# A nanobody at the loops of dynein light chain

A glutamate sits in a short loop between two helices of dynein light chain from Protostomia, within reach of all three binding loops (CDRs) of the nanobody studied here.

Target sequence: MNNSVIKNADMSHQMQKHALAVGIDSVRKYELEKDIADQLKKEFDTRYGPTWHCIVGRNFGSSVTHEPDSFIYFYVEKYAVLLYKSG

Starting nanobody: QVQLQESGGGLVQPGGSLRLSCAASGFSLSDYAVSWVRQAPGEGREWVSRIKADFGFKYYADSVKGRFTIARDNVKNTLYLLMDSLKSDDTAVYYCARPEGRSAPPDELGYWGQGTQVTVSS

The predicted pose of the binder on its target:
Amino acid sequence: MNNSVIKNADMSHQMQKHALAVGIDSVRKYELEKDIADQLKKEFDTRYGPTWHCIVGRNFGSSVTHEPDSFIYFYVEKYAVLLYKSG
Amino acid sequence: QVQLQESGGGLVQPGGSLRLSCAASGFSLSDYAVSWVRQAPGEGREWVSRIKADFGFKYYADSVKGRFTIARDNVKNTLYLLMDSLKSDDTAVYYCARPEGRSAPPDELGYWGQGTQVTVSS
Repeated sequence: MNNSVIKNADMSHQMQKHALAVGIDSVRKYELEKDIADQLKKEFDTRYGPTWHCIVGRNFGSSVTHEPDSFIYFYVEKYAVLLYKSG
Repeated sequence: QVQLQESGGGLVQPGGSLRLSCAASGFSLSDYAVSWVRQAPGEGREWVSRIKADFGFKYYADSVKGRFTIARDNVKNTLYLLMDSLKSDDTAVYYCARPEGRSAPPDELGYWGQGTQVTVSS
């Protein structure tokens, strides 16, 4: 199975579990980081309402403003995943 | 032209082993995720295994996990499926397949080989 770890979160535990599950599935299915990010964003927009943003990559810094309880930064394998709601 | 050609199928006893090969031309295996998919008589196609271009991560269907190993040789541009502990349920035509593009949906495999028959029978 894929290794995953949460690095930072402002998010309910149930939503964190969902983010990890979708992340693991998307990394398995899609080759390109943009497509992995798109799947996570679409799932979260659909389930929790817009507007979510997602960045997937290997090495990046980030500074974002996010709504309360709507931020997670985690790894799936070697992919870093930033997922948050803003707007 | 993108082409995929499978070989290495045959008749094998239960518990036996086979190695399938998939020779790729017209593209590099290092650039695309490539999958093994099988189809038993009278059944739909079943995804078996995938190897991603990035990092070479390998994924397996639960039905073959621990028994099958996917591998690729980027110098020969050839994909392999090493099948151990074969069962009658593994009898199928085995295809290697590649998506139409790197962004294609995961169930849209656009390029297929002609397949190689694997028969597991006493």

Every structure and effect below comes from a prediction model, with no binding measured. Residues are numbered sequentially along each chain, not by an antibody scheme.

That glutamate is target E31, initially contacted by binder K52, A53 and D54 in CDR2 and R102 in CDR3. Each mutant is compared with the parent, the best design so far, which is replaced only when a mutant improves on it.

## CDR2 and CDR3 on either side of target E31

Binder D54 forms a salt bridge with target R58 and a backbone hydrogen bond to E31, but lies near the like charges of E31 and E33. Is D54S predicted to favour binding or disfavour it?

Result: Neither, it seems. Serine keeps the backbone bond and adds another hydrogen bond to target E31. Relief from repulsion may roughly offset the lost salt bridge.

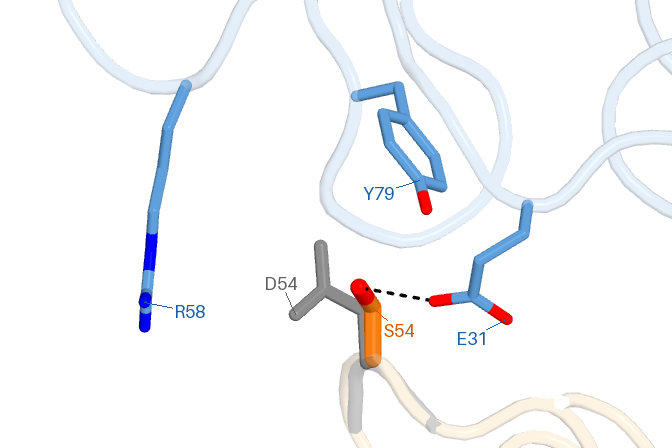
D54S beside target E31, R58 and Y79, with the old side chain gray, the new one orange and target residues blue. Throughout, dashed lines are the polar contacts of just the one model drawn; the description keeps to bonds found in a majority of the models.

Binder P106, in CDR3, rests against target K29 and Y30, while binder D54 pairs with target R58. Suppose someone swapped in D54Q+P106L. Would that be an upgrade for predicted binding?

Result: Yes, a large upgrade, and this mutant becomes the parent. Binder Q54 keeps only the backbone bond to target E31. Binder L106 retains proline's packing and adds a backbone-to-backbone hydrogen bond with target K29. Nearby, binder P105 meets target Y30, and binder F55 leaves target K78. Leucine has the backbone NH that proline lacks, and glutamine removes a repelling charge; either or both could account for the gain.

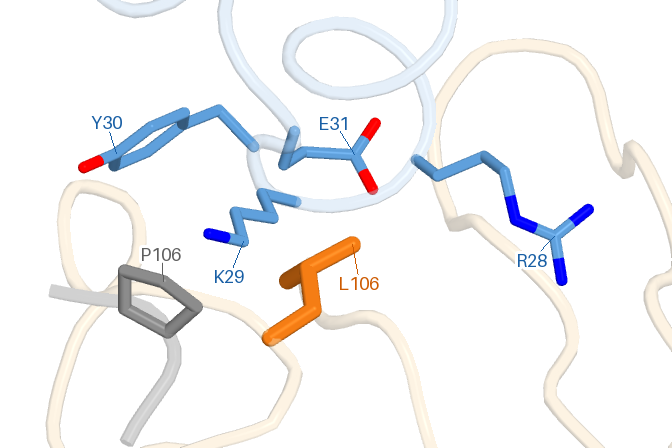
P106L with target R28, K29, Y30 and E31.

Binder F55, in CDR2, lies against target R58 and Y79, and binder L106 against target K29 and Y30. Suppose F55Y+L106Y were present. Would the nanobody be modelled as a poorer binder?

Result: No, about as good as before, so the parent stays. Binder Y55 adds a hydrogen bond to target E33, and binder Y106 spreads across target R28 to E31, hydrogen bonding to the latter. However, binder K52 and F57 lose packing on target E31 and E77, respectively. The gains and losses may cancel.

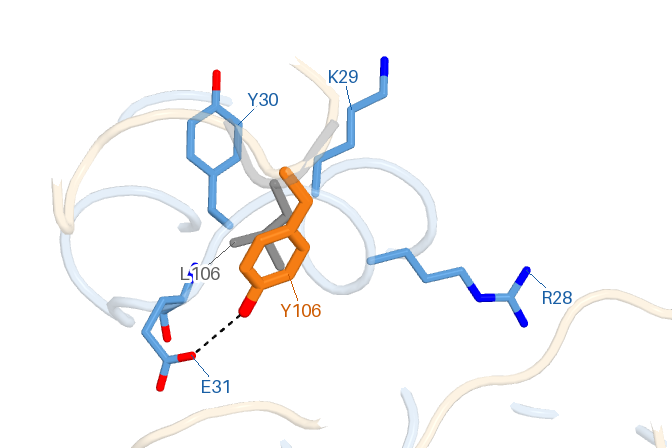
L106Y with target R28, K29, Y30 and E31.

The parent still has F55 against target R58 and Y79. Is the nanobody predicted to bind better with F55Y alone?

Result: Yes, better, and F55Y is carried forward. The ring keeps its partners and gains packing and a hydrogen bond with target E33, plausibly the benefit of placing a hydroxyl near a carboxylate. Binder L106 also reaches target E31, while binder F57 leaves target E77. By comparison, L106Y appears to cancel this benefit in the preceding mutant.

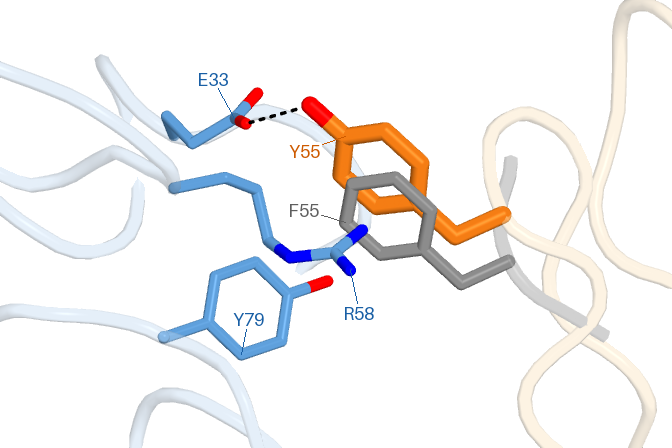
F55Y with target E33, R58 and Y79.

## Around target L32

Binder A33, in CDR1, only grazes target E31, and binder R102 leans on target L32. Is A33G+R102Y expected to favour binding or disfavour it?

Result: It strongly disfavours predicted binding. Binder G33 gains a backbone hydrogen bond to target E31, and binder F57 meets target R58, but binder Y102 merely skims target E31, L32 and D35. A rigid ring may fit poorly here, or glycine may loosen CDR1; this pair cannot separate the two.

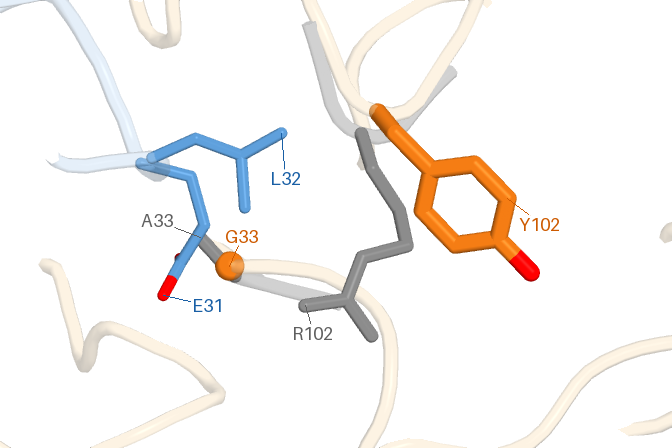
A33G+R102Y with target E31 and L32.

Binder A53 bonds to target E31 through its own backbone, and binder Y55 contacts target E33, R58 and Y79. Would swapping in A53Y+Y55N be an upgrade for modelled binding?

Result: No, a large downgrade. Binder Y53 keeps the bond and packs against target E31, but binder R102 comes off target L32. Binder N55 trades all of tyrosine's contacts for a hydrogen bond to target Y79. Crowding at one position and lost packing at the other may both contribute.

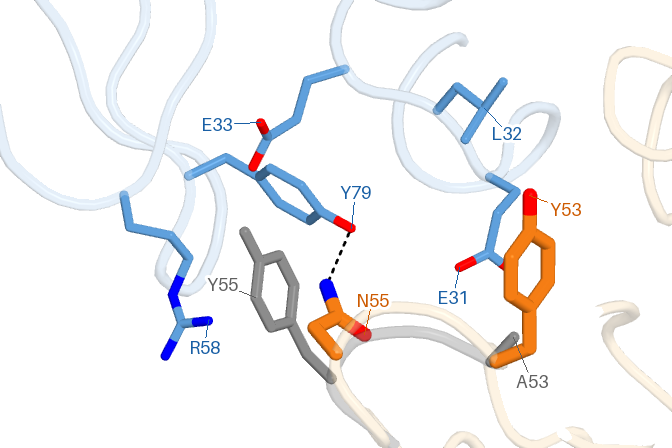
A53Y+Y55N with target E31, L32, E33, R58 and Y79.

## The helix end at target R28 and K29

Binder P105 and L106 both cover target K29 and Y30, with the leucine extending to E31. Suppose P105S+L106N were present. Would the model predict a poorer binder?

Result: Yes, a poorer one. Binder N106 hydrogen bonds to the backbone of target R28 and K29 but packs only against K29, and binder S105 only against target Y30. Binder R50 also approaches the like charge of target R28. The added polar bonds probably fail to repay the reduced nonpolar contact.

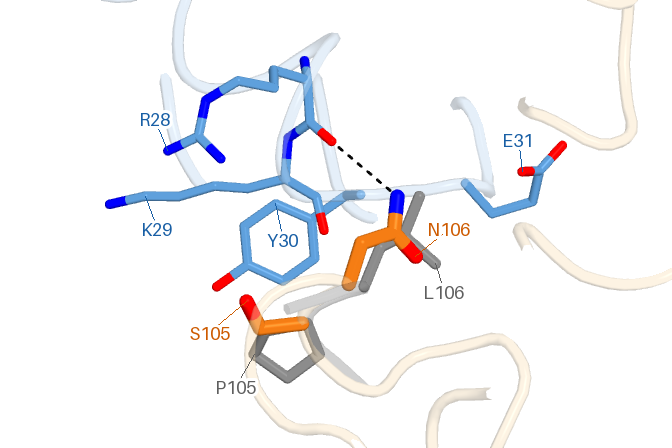
P105S+L106N with target R28, K29, Y30 and E31.

Binder Y59, in CDR2, touches target R28 and E77 and hydrogen bonds to the latter; binder P105 sits on target K29 and Y30. Is computed binding better with Y59E+P105G?

Result: No, worse. Binder E59 forms a salt bridge with target R28 but gives up tyrosine's contacts, and binder G105 hardly reaches the target. Lost packing and a more flexible CDR3 could outweigh the new charge pair.

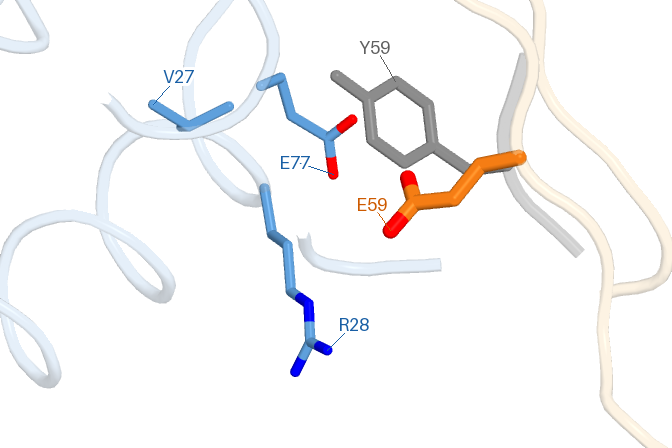
Y59E with target V27, R28 and E77.

## The central target loop and its flanks

Binder A53 has just a methyl side chain and bonds to target E31 through its backbone. Does A53H favour predicted binding or disfavour it?

Result: It disfavours it in the model. Histidine keeps the bond and packs against target E31, while binder R102 loses target L32. Tyrosine at this position shows the same pattern, suggesting that a ring here disturbs the fit of neighbouring CDR3.

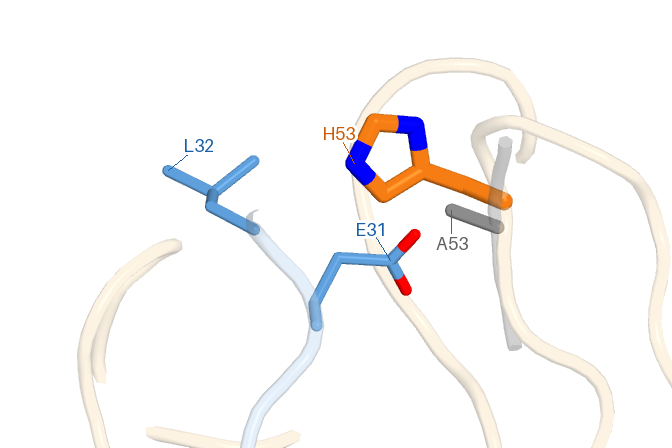
A53H with target E31 and L32.

Binder Y55 engages target E33, R58 and Y79, and binder R102 rests on target L32. Suppose someone introduced Y55I+R102Q. Would the expected binding get an upgrade?

Result: No, a downgrade. Binder Q102 still touches target L32, and binder I55 keeps target R58 and Y79 but loses E33. That loss fits the earlier advantage of tyrosine over phenylalanine, although removing arginine's charge may also matter.

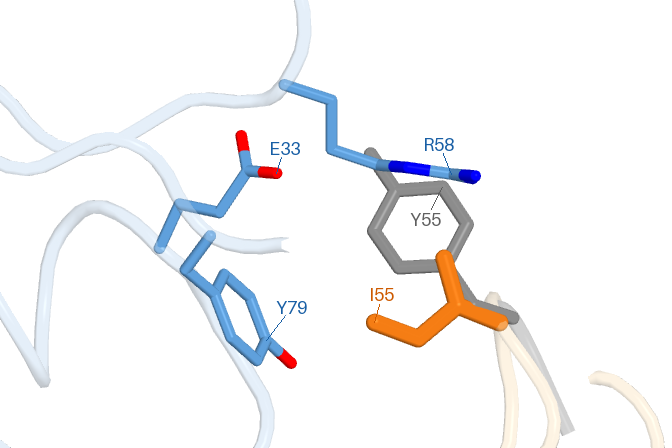
Y55I with target E33, R58 and Y79.

Binder A33 makes only glancing contact with target E31. If A33K were present, would the nanobody be a poorer binder in the model?

Result: Yes, a far poorer one. The lysine hydrogen bonds to the backbone of target K29, and binder R50 to that of target R28, but binder L106 loses its packing on target K29, Y30 and E31. The long side chain seems to intrude on space that the leucine needs.

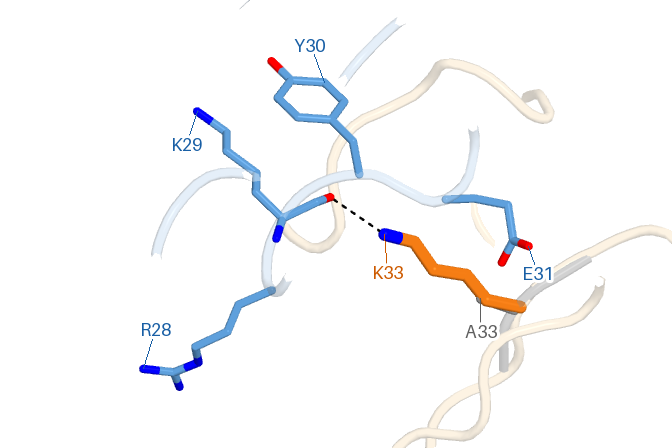
A33K with target R28, K29, Y30 and E31.

Binder Y59 spans target R28 and E77. Is the nanobody expected to bind better with Y59M?

Result: No, about the same. Methionine keeps target R28 and loses E77, while binder F57 shifts from target K78 and Y79 to V27 and E77. Tyrosine's hydrogen bond appears dispensable, at least when packing against target R28 remains.

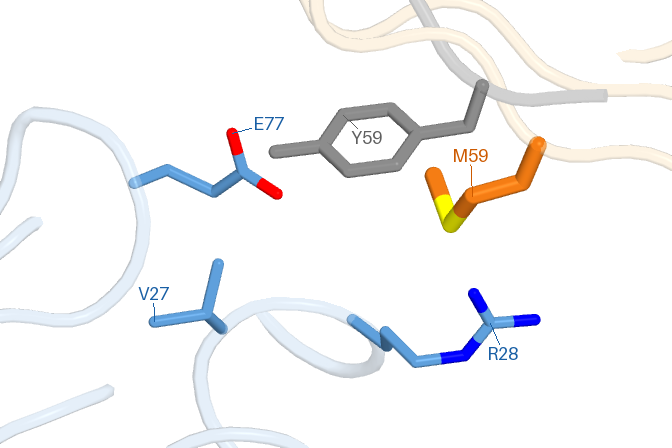
Y59M with target V27, R28 and E77.

Binder P105 sets its compact ring against target K29 and Y30. Does the model have P105Y favouring binding or disfavouring it?

Result: Disfavouring it. Tyrosine keeps both contacts and adds a hydrogen bond to target K29, so the contacts do not explain the decline. Proline may hold CDR3 in a useful shape, which would also fit the mutants carrying serine or glycine here.

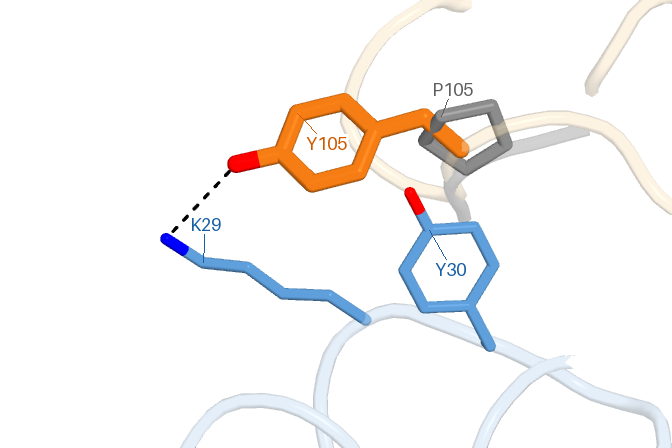
P105Y with target K29 and Y30.

## From the central loop to target Y79

Binder K52 hydrogen bonds to target Y79 and the backbone of V27 and Y30, and lies along E31. Binder D107, in CDR3, just brushes target K29. Would K52F+D107W be an upgrade for predicted binding?

Result: No, a large downgrade. The model cannot place this mutant reliably, so no new contacts can be described. Phenylalanine cannot supply lysine's side-chain hydrogen bonds, a plausible cause, but the bulky tryptophan may share the blame.

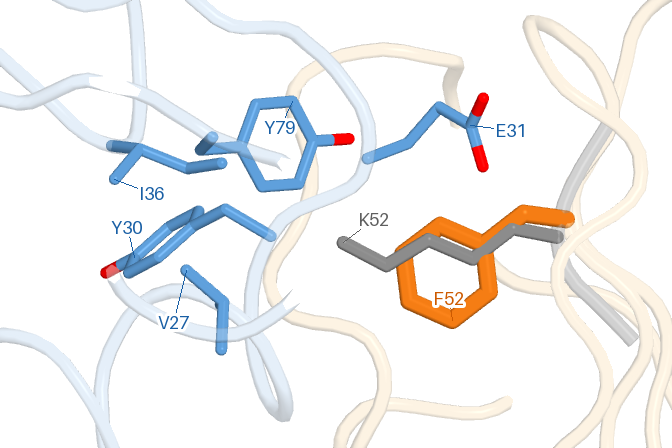
K52F with target V27, Y30, E31, I36 and Y79.

Binder R102 lies against target L32. Suppose R102H were present. Would predicted binding be poorer?

Result: No, about as good as before. Histidine only skims target E31, L32 and D35, and binder Y59 loses its packing on target R28. Close contact with target L32 thus seems optional, and its loss alone is unlikely to explain the earlier declines.

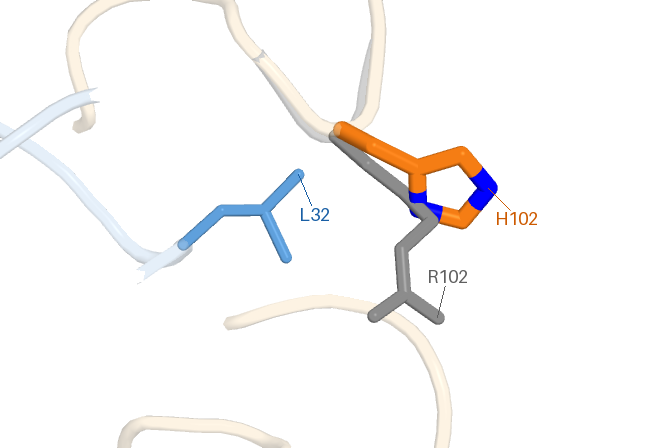
R102H with target L32.

Binder F57, in CDR2, sits against target K78 and Y79. Is modelled binding better with F57L?

Result: Yes, better, and this mutant becomes the parent. Leucine settles on target E77, while binder Q54 gains hydrogen bonds to target E33 and Y79 and packs against Y79. Binder Y55 loses its hydrogen bond to target E33, and binder Y59 lets go of target E77. The smaller side chain may allow CDR2 to reseat, bringing its glutamine into play.

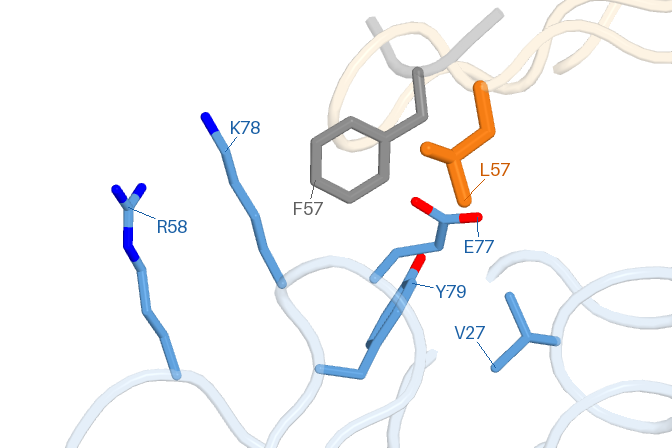
F57L with target V27, R58, E77, K78 and Y79.

In this parent, binder A33 still scarcely reaches target E31. Is A33G alone predicted to favour binding or disfavour it?

Result: Neither, it seems, and alanine stays. Glycine adds a backbone hydrogen bond to target E31, which binder L106 also now touches, without evident benefit. This points to R102Y, or the combination, as the trouble in A33G+R102Y, though the parents differ.

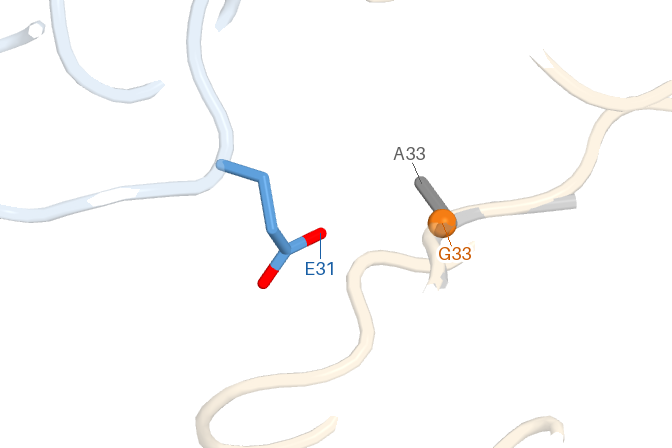
A33G with target E31.

Binder K52 bonds to target V27, Y30 and Y79, and binder Q54 to target E31, E33 and Y79. Suppose someone swapped in K52R+Q54S. Would that upgrade computed binding?

Result: No, it is a large downgrade. Arginine retains lysine's partners, adding a bond to the backbone of target E31 and packing on Y79. Serine bonds to target E31 but loses E33 and Y79. Either that loss or arginine's bulk could be responsible.

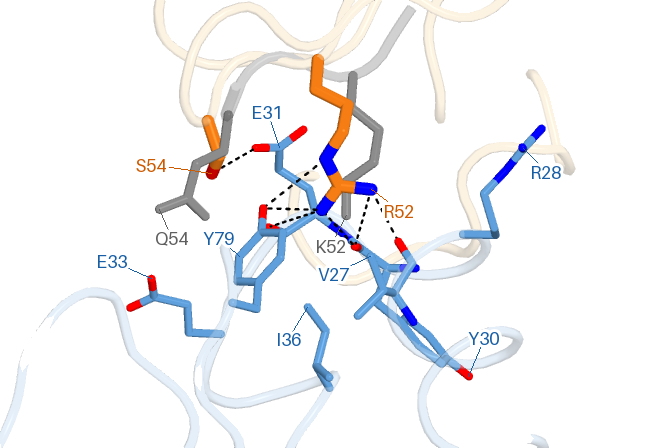
K52R+Q54S with target V27, Y30, E31, E33 and Y79.

Binder K52 reaches the backbone of target V27 and Y30, along with Y79. If K52R alone were present, would the nanobody be a poorer predicted binder?

Result: Yes, a far poorer one, even with binder Q54 retained. Arginine again adds contacts with target E31 and Y79, while binder Q54 stops packing on target Y79. The contacts hardly explain so large a drop. Perhaps the site suits lysine's compact ammonium group and takes the broad guanidinium only with strain.

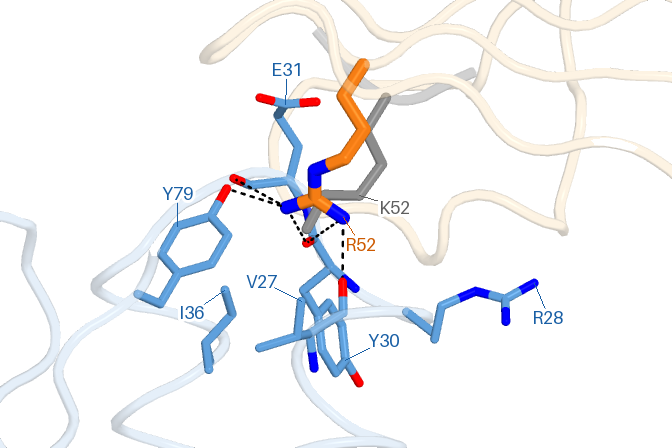
K52R with target V27, Y30, E31, I36 and Y79.

## The whole interface

The best design of the series carries D54Q+F55Y+F57L+P106L. It ranks far above the start in predicted binding, and its interface is modelled with confidence.

Its sequence: QVQLQESGGGLVQPGGSLRLSCAASGFSLSDYAVSWVRQAPGEGREWVSRIKAQYGLKYYADSVKGRFTIARDNVKNTLYLLMDSLKSDDTAVYYCARPEGRSAPLDELGYWGQGTQVTVSS

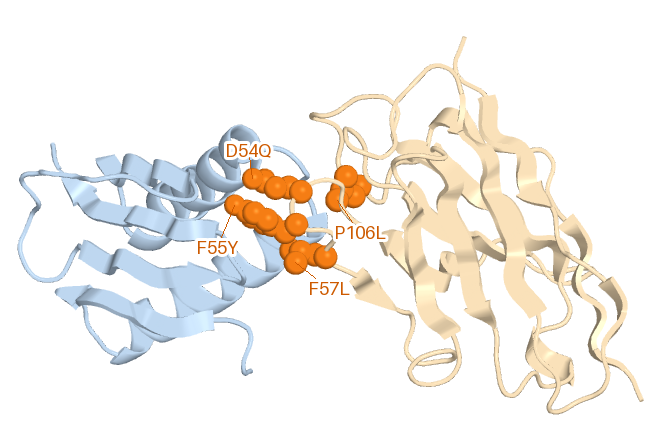
The whole complex, with the target pale blue, the binder pale orange and the side chains changed by D54Q+F55Y+F57L+P106L as orange spheres.

In the binder's CDR2, the predictions favour lysine at 52, bonding to target Y79 and the backbone of V27 and Y30. Beside it they favour a small residue at binder 53, neutral glutamine at 54 near the target's glutamates, and tyrosine at 55 against target R58, K78 and Y79. Leucine is preferred to phenylalanine at binder 57, while either tyrosine or methionine at binder 59 can cover target R28.

In CDR3, they favour proline at 105 and leucine at 106, which together cover target K29 and Y30 and offer a backbone hydrogen bond to K29. Binder S103 hydrogen bonds to target K34 and D35, though no mutant tests it, and binder 102 accepts arginine or histidine.

The predictions argue against arginine at binder 52, lysine at binder 33, and aromatic rings at 53 or 105. Each adds a contact yet lowers expected binding, so this target appears to reward side chains that fit their space and leave their neighbours well seated.